User: The target is a HEPN domain-containing protein from Acidianus: MMLIRTSAEIYLEEADEFLNKGDLVDACEKYYKAARESIILLAYKYNIHGDNIEDIVTKLAEILGDNIISYWAGASLLYTARKELDAELIKMYRQDVVELVNLANEKFNS

The starting design is a 75-residue minibinder: MLEATKDHLLGFVDIVLKKAYQQFNEASQNTDSENTRIYSEGIKEAYEVQELIKNDEIDFFSAFDLLDKILKIIE

Here is the predicted structure of the unmutated complex.
């Protein structure tokens, strides 16, 4: 059976391409999209419903641990502060997005 | 709140303050008294949120929302 790549993985790869080209704002936007997609995949897996993504993240943290909120914090910061971040800071917060994408891939394929 | 989550919020405060001081200094140099007042208020508000974060008196989503609103006013 071929392993199916998630949309979150595709967005993460696209974000990395933007970062490598120095397109910092576009990279931040794609990193956030990867993180948001990861949350949606996890919500689907655990049958989580919410009025907004913050509600969903809160419920996921109750199941998967409070590190979810920390990862979401980094992803959210990338988006909201995207015009103010340099590449070094983006790479630091990128790691939170990677954790979300990997977690979603792990749970989606299990 | 996890220490890592608190660290992210305090990092966000630092980003907001850096931008607010840049905008304040530029407006002041241009004798733009209306924007100088707005940016000064943004600086004050960012420090108030910082204090709430340090004292564990605000949750993550509330703090983040306030900081996002400040950043949008000063950008």
């Amino acid at each position: 059976m071929m392993l199916i790549r998630t949309s979150a993985e595709i967005y993460l790869e696209e974000a990395d391409e933007f970062l490598n080209k120095g397109d910092l704002v576009d990279a931040c936007e794609k990193y956030y999209k990867a993180a948001r997609e990861s949350i949606i995949l996890l919500a689907y897996k655990y049958n989580i419903h919410g009025d907004n993504i913050e509600d969903i993240v809160t419920k996921l943290a109750e199941i998967l641990g409070d590190n979810i909120i920390s990862y979401w914090a980094g992803a959210s910061l990338l988006y909201t502060a995207r015009k103010e971040l340099d590449a070094e800071l983006i790479k630091m917060y990128r790691q939170d997005v990677v954790e979300l994408v990997n977690l979603a891939n792990e749970k989606f394929n299990s | 709140m996890l220490e890592a989550t608190k660290d992210h919020l305090l990092g966000f405060v630092d980003i907001v303050l850096k931008k607010a001081y840049q905008q304040f200094n530029e407006a002041s140099q241009n004798t733009d008294s209306e924007n100088t007042r707005i940016y000064s208020e943004g600086i004050k508000e960012a420090y108030e949120v910082q204090e709430l974060i340090k004292n564990d008196e605000i949750d993550f989503f509330s703090a983040f929302d306030l900081l996002d609103k400040i950043l949008k006013i000063i950008e």

How does it sit?

Advisor: All structures and binding outcomes here are computed estimates, not measurements. The binder lays helices 1 and 3 against a mostly helical surface. Its F12, F60 and F64 cover the target's I69, A73, S76, L77 and T80. Around them, binder H8 hydrogen-bonds to target D96, and binder K19 forms a salt bridge with target E84.

User: Binder Q50, in helix 2, has no lasting target contact. How would Q50->R change engagement?

Advisor: It is predicted to leave engagement about the same. Arginine makes no lasting contact either, so its charge apparently finds no partner. The start remains the working design.

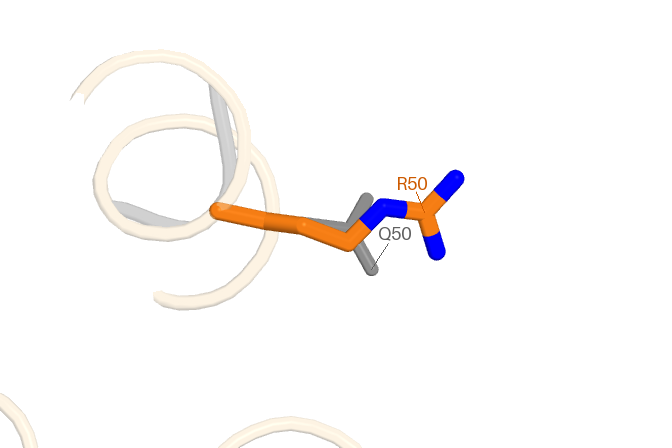
Q50->R, with no target residue near enough to draw; close-ups show old side chains in gray, new ones in orange and target residues in blue. Each close-up shows one of several predicted models, with close polar atoms joined by dashes; the text counts only contacts that most of the models share.

User: Binder L2 rests on target D66 and N67, F12 on L77 and T80, I15 on A81 and E84, and F64 on S76, L77 and T80. Is L2->I/F12->I/I15->V/F64->W predicted to bind better?

Advisor: No, predicted much worse, with no reliable placement on the target. Reshaping so many hydrophobic side chains may spoil the fit, but no single change can be blamed.

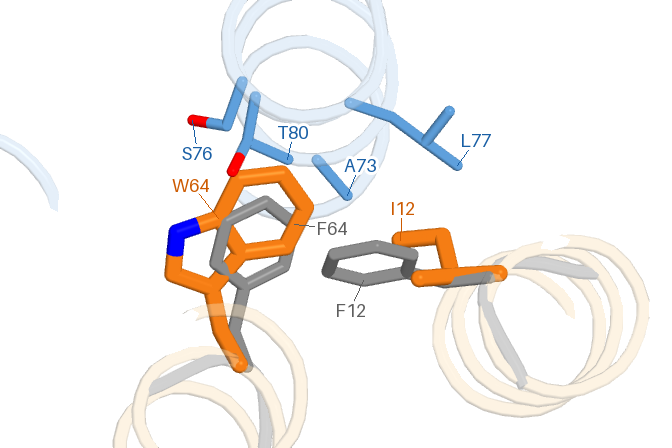
F64->W and F12->I laid onto the earlier design's pose, with target A73, S76, L77 and T80.

User: Binder T5, in helix 1, grazes target I69 and S70. What is the expected effect of T5->Y?

Advisor: It is expected to diminish binding sharply. No convincing complex emerges, perhaps because a tyrosine ring needs more room than threonine occupies.

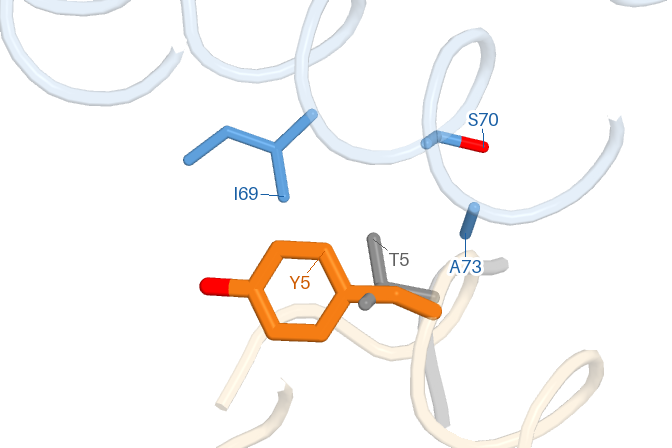
T5->Y beside target I69, S70 and A73.

User: Besides L2 and F12, the binder's F61 contacts target E54 and V57, and its L71 contacts target A81. How would L2->M/F12->M/F61->W/L71->Y change engagement?

Advisor: It is predicted to weaken engagement greatly, leaving the binder's position uncertain. The side chains stay largely hydrophobic, which suggests that shape matters too, though their effects cannot be separated.

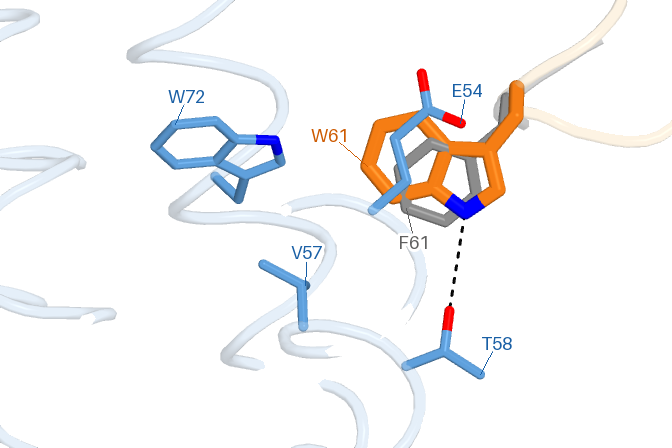
F61->W beside target E54, V57, T58 and W72.

User: Binder D68, in helix 3, hydrogen-bonds to target T80. Is D68->E predicted to be the better binder?

Advisor: Yes, predicted better. Glutamate lies against T80 in place of making that hydrogen bond. Its extra methylene may offer more packing surface while preserving the charge, and glutamate generally suits helices better than aspartate. This becomes the working design.

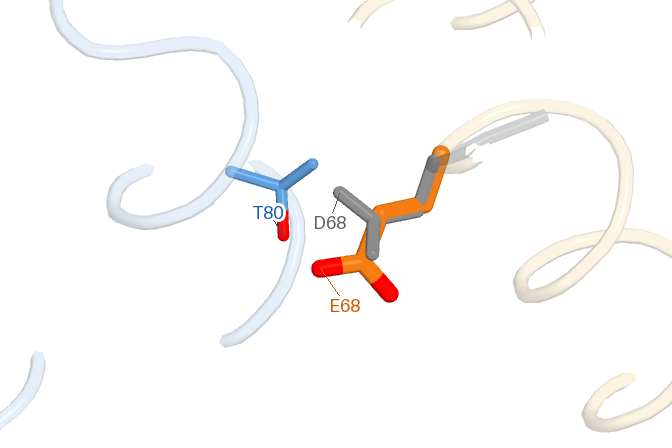
D68->E beside target T80.

User: Binder H8, in helix 1, sits against target A73, Y93 and D96, hydrogen-bonding to D96. What should H8->Y do to binding?

Advisor: Expect a large loss. Tyrosine retains those interactions and adds target S70 and G74, while binder T5 settles on target I69. However, binder L2 loses target N67 and binder F60 loses target I69. The larger ring may push neighboring parts of the interface out of register.

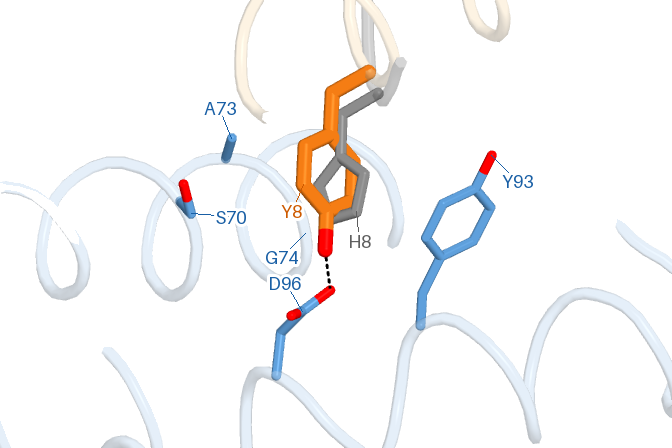
H8->Y among target S70, A73, G74, Y93 and D96.

User: In the working design, binder F61 in helix 3 leans on target E54. How would F61->M change engagement?

Advisor: The prediction is much weaker engagement, without a dependable docking position. Flexible methionine may be a poor substitute for a flat, rigid ring here.

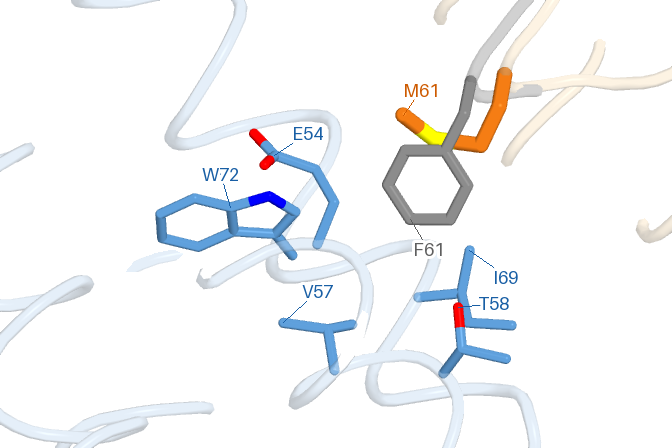
F61->M near target E54, V57, T58, I69 and W72.

User: Its neighbor F60 covers target I69 and A73. Is F60->W predicted to bind better?

Advisor: No, predicted worse. Tryptophan keeps both partners and also reaches target W72. The contacts do not explain the loss, though the bulkier ring may fit less comfortably.

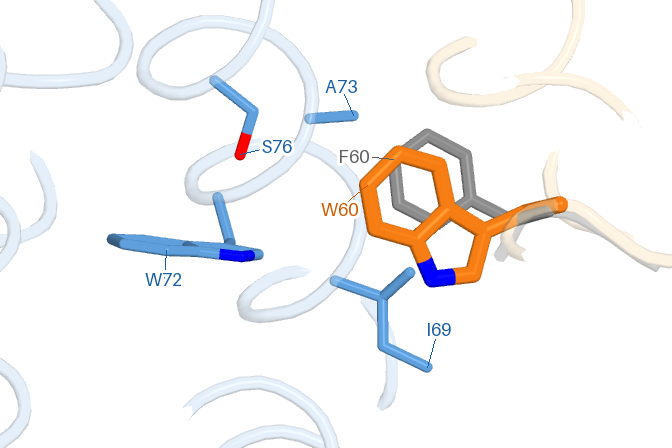
F60->W beside target I69, W72, A73 and S76.

User: Binder F12, in helix 1, lies over target L77 and T80. What is expected from F12->T alone?

Advisor: Binding is expected to fall steeply, and no trustworthy arrangement is found. Small, polar threonine probably cannot cover the hydrophobic L77 as phenylalanine does.

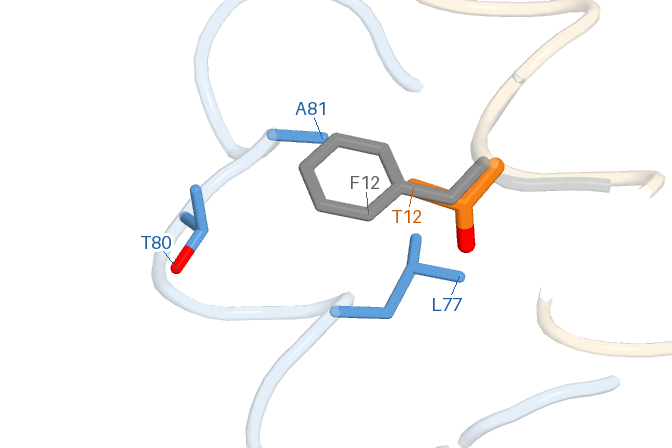
F12->T laid onto the earlier design's pose, with target L77, T80 and A81.

User: Binder F64, in helix 3, spans target S76, L77 and T80. How would F64->M change engagement?

Advisor: It is predicted to weaken engagement considerably. Methionine holds only S76. Binder F12 gains target A81, but binder L2, I15 and F60 lose target N67, L85 and I69, respectively. The phenyl ring seems to seat the whole interface, so this change is not kept.

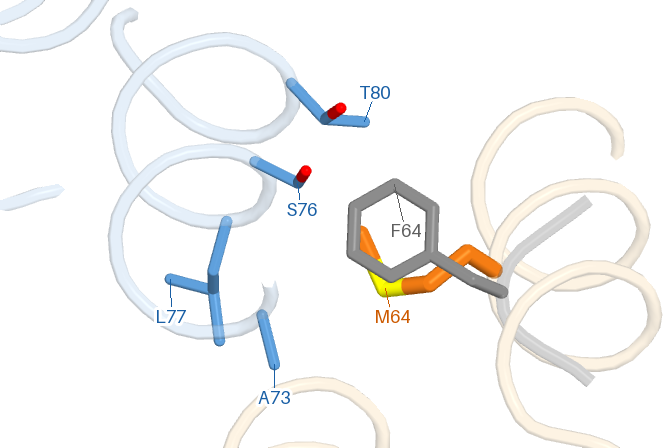
F64->M beside target A73, S76, L77 and T80.

User: Binder D65, also in helix 3, makes no persistent target contact. Is D65->G predicted to be the better binder?

Advisor: Yes, predicted better. Glycine makes no contact itself, but binder F61 gains target V57 and I69, while binder I15 loses target L85. Removing the acidic side chain may let helix 3 settle differently, an indirect and uncertain explanation. The working design now carries D68->E/D65->G.

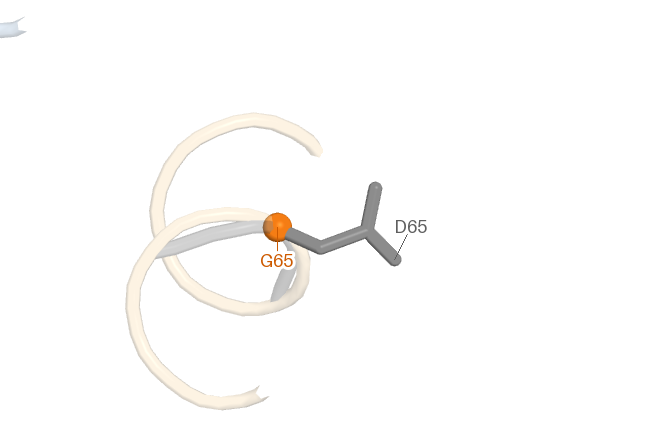
D65->G, with no target residue close enough to show.

User: Binder F61 now meets target E54, V57, I69 and W72. Binder L2 touches target D66 and N67, E68 touches T80, and L71 touches T80 and A81. What is the expected effect of L2->F/F61->T/E68->Q/L71->W?

Advisor: A large drop in binding is expected, with no clear binding mode. Losing the F61 ring may contribute, as with methionine earlier, but this variant does not isolate it.

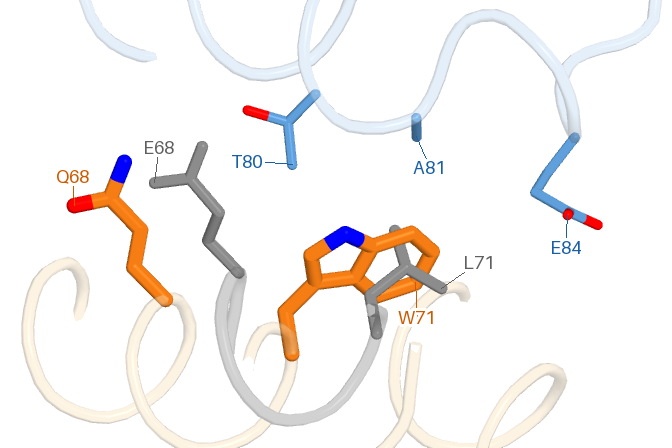
L71->W and E68->Q beside target T80, A81 and E84.

User: Binder K19, in helix 1, lies along target E84 and forms a salt bridge with it. How would K19->H change engagement?

Advisor: Predicted engagement is far weaker. Histidine still touches E84 and hydrogen-bonds to it, but the salt bridge disappears. Binder I15 trades target E84 for L85, and binder F61 loses target V57 and I69. Shorter, mostly neutral histidine probably cannot match lysine's reach and charge.

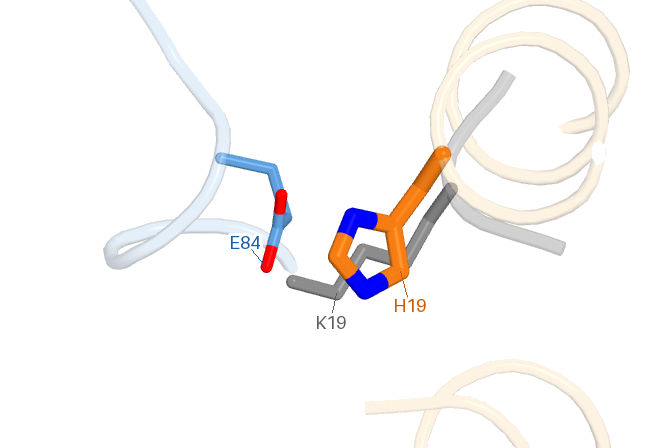
K19->H beside target E84.

User: Binder F12 covers target L77 and T80, F60 covers I69 and A73, F61 meets E54, V57, I69 and W72, and E68 meets T80. Is F12->W/F60->Y/F61->Y/E68->L predicted to bind better?

Advisor: No, predicted much worse, and the binder docks differently. Its W12 moves to target E54, and its L68 to target E54, T58 and I69. Binder Y60 touches target A73 and L77, hydrogen-bonding to the A73 backbone. Binder Y61 contacts target S70, A73, G74 and Y93 and hydrogen-bonds to D96. These new interactions apparently do not make up for the original fit.

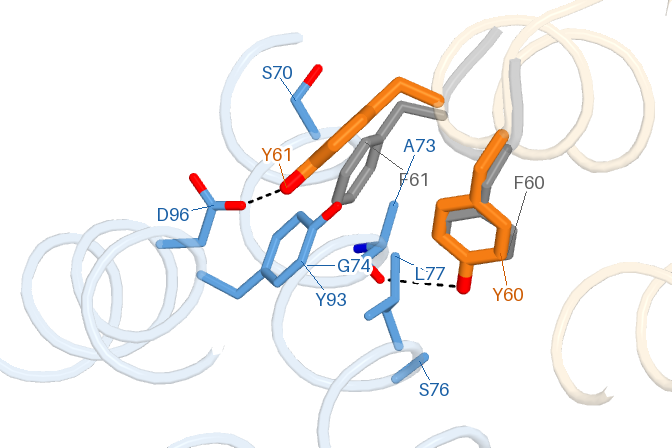
F61->Y and F60->Y, with the old binder laid onto the new pose, beside target S70, A73, G74, S76, L77, Y93 and D96.

User: Binder I73, in helix 3, has no regular contact with the target. What is expected from I73->A?

Advisor: It is expected to have little effect on binding. Alanine also stays clear of the target, so the lost bulk seems unimportant to the interface. The working design keeps isoleucine.

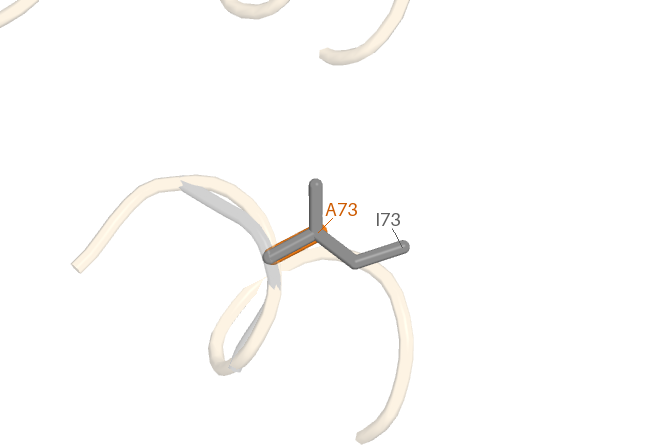
I73->A, with no target residue within drawing range.

User: Binder K44, in helix 2, also lacks a stable target contact. How would K44->D change engagement?

Advisor: Predicted engagement is essentially unchanged. Aspartate finds no partner either, so the charge reversal is probably too remote to matter. Lysine stays.

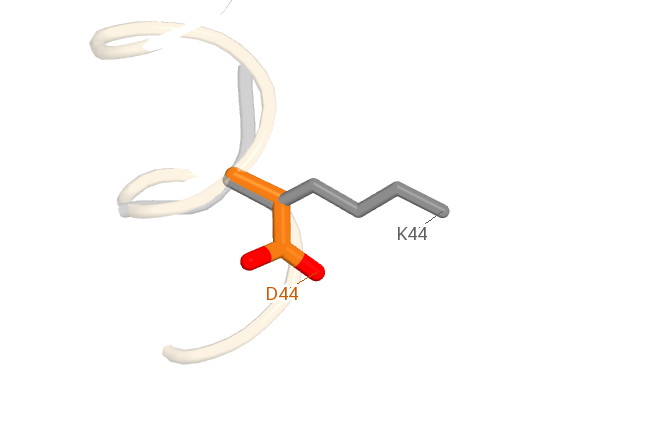
K44->D, with no target residue near enough to appear.

User: Binder L2 rests on target D66 and N67, A4 brushes S70, I15 meets E84, and F60 covers I69 and A73. Is L2->G/A4->V/I15->F/F60->W predicted to be the better binder?

Advisor: No, predicted far worse, and its placement is unresolved. F60->W is already unfavorable alone. Removing leucine and enlarging the other side chains may compound that, but their shares are unknown.

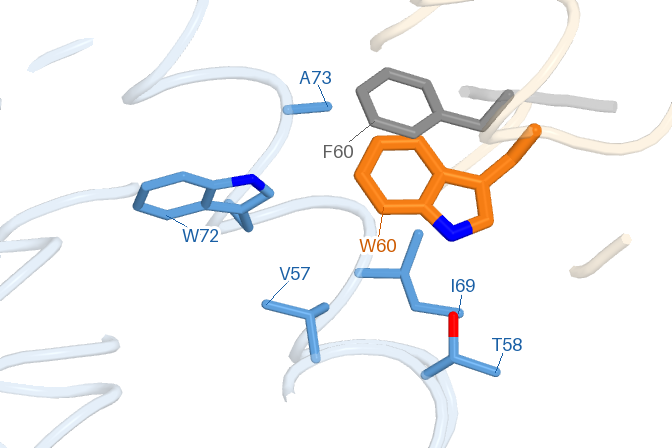
F60->W near target V57, T58, I69, W72 and A73.

User: Binder A4 brushes target S70, K19 pairs with E84, F64 spans S76, L77 and T80, and E68 touches T80. What is the expected effect of A4->F/K19->E/F64->A/E68->Y?

Advisor: It is expected to diminish binding severely, with no credible docked structure. Placing an acid opposite target E84 and removing the F64 ring are both plausible causes, though neither is isolated here.

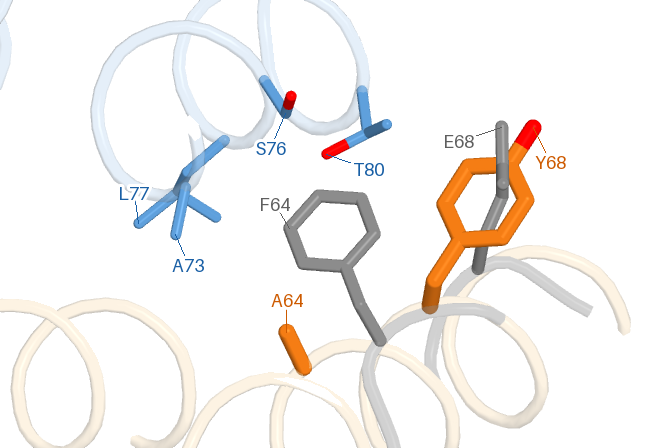
E68->Y and F64->A beside target A73, S76, L77 and T80.

User: Binder A4 brushes target S70, and binder E75, at the C-terminus, grazes target K83. Binder Q22 in helix 1 and K54 in helix 2 have no lasting target contacts. How would A4->S/Q22->E/K54->R/E75->Q change engagement?

Advisor: It is predicted to strengthen engagement. Binder S4 hydrogen-bonds to target S70 and binder Q75 to target E84, while the binder's E22 and R54 remain without steady partners. Serine adds a hydroxyl with little bulk, and glutamine replaces an acid with a hydrogen-bond donor near E84. Both may help, but the gain belongs to the set, which joins the working design.

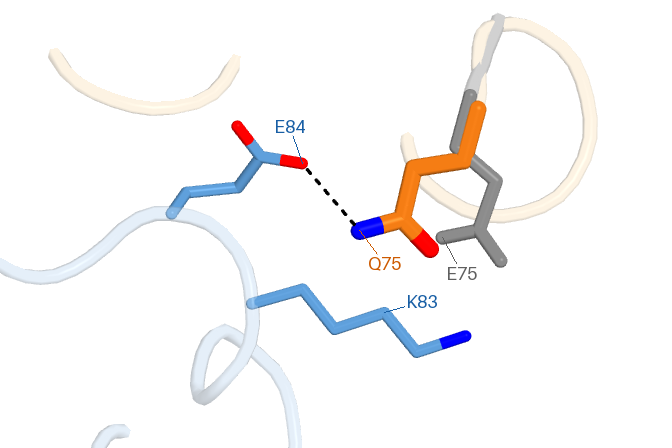
E75->Q beside target K83 and E84.

User: Which design is best overall, and what does this target want from a binder?

Advisor: The best carries A4->S/Q22->E/K54->R/D65->G/D68->E/E75->Q and is predicted to bind far better than the start, with a confidently modelled interface.

Its sequence is: MLESTKDHLLGFVDIVLKKAYEQFNEASQNTDSENTRIYSEGIKEAYEVQELIRNDEIDFFSAFGLLEKILKIIQ

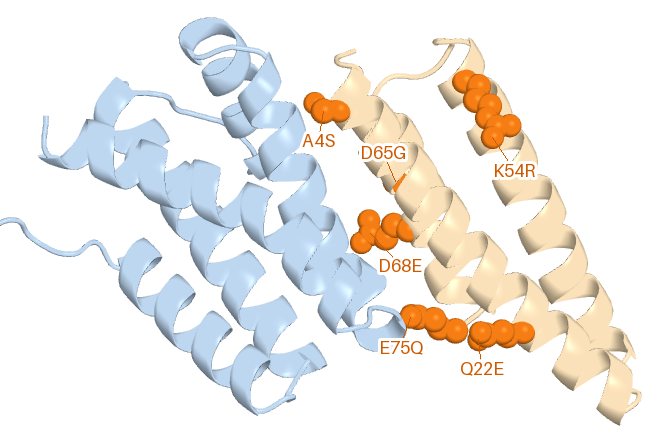
The final complex, with the target in pale blue, the binder in pale orange and side chains that differ from the start as orange spheres.

The predictions favor phenylalanine at binder positions 12, 60, 61 and 64. F12 and F64 cover target L77 and T80, F60 covers target I69 and A73, and F61 meets target E54, V57 and W72. Binder L2, I15 and L71 add packing around them, though none is changed alone.

At the edges, they favor histidine at binder position 8 for target D96, positively charged lysine at 19 for target E84, and glutamate at 68 against target T80. Glycine at binder position 65 seems to help indirectly. Serine at 4 and glutamine at 75 supply hydrogen bonds, with support only as part of a set.

They disfavor bulky rings at binder positions 5 and 8, tryptophan at 60, smaller or more flexible replacements for the phenylalanines, and losing the salt bridge. The changes at binder positions 44, 50 and 73 matter little. Overall, the predictions favor keeping the aromatic center intact and making modest changes around it.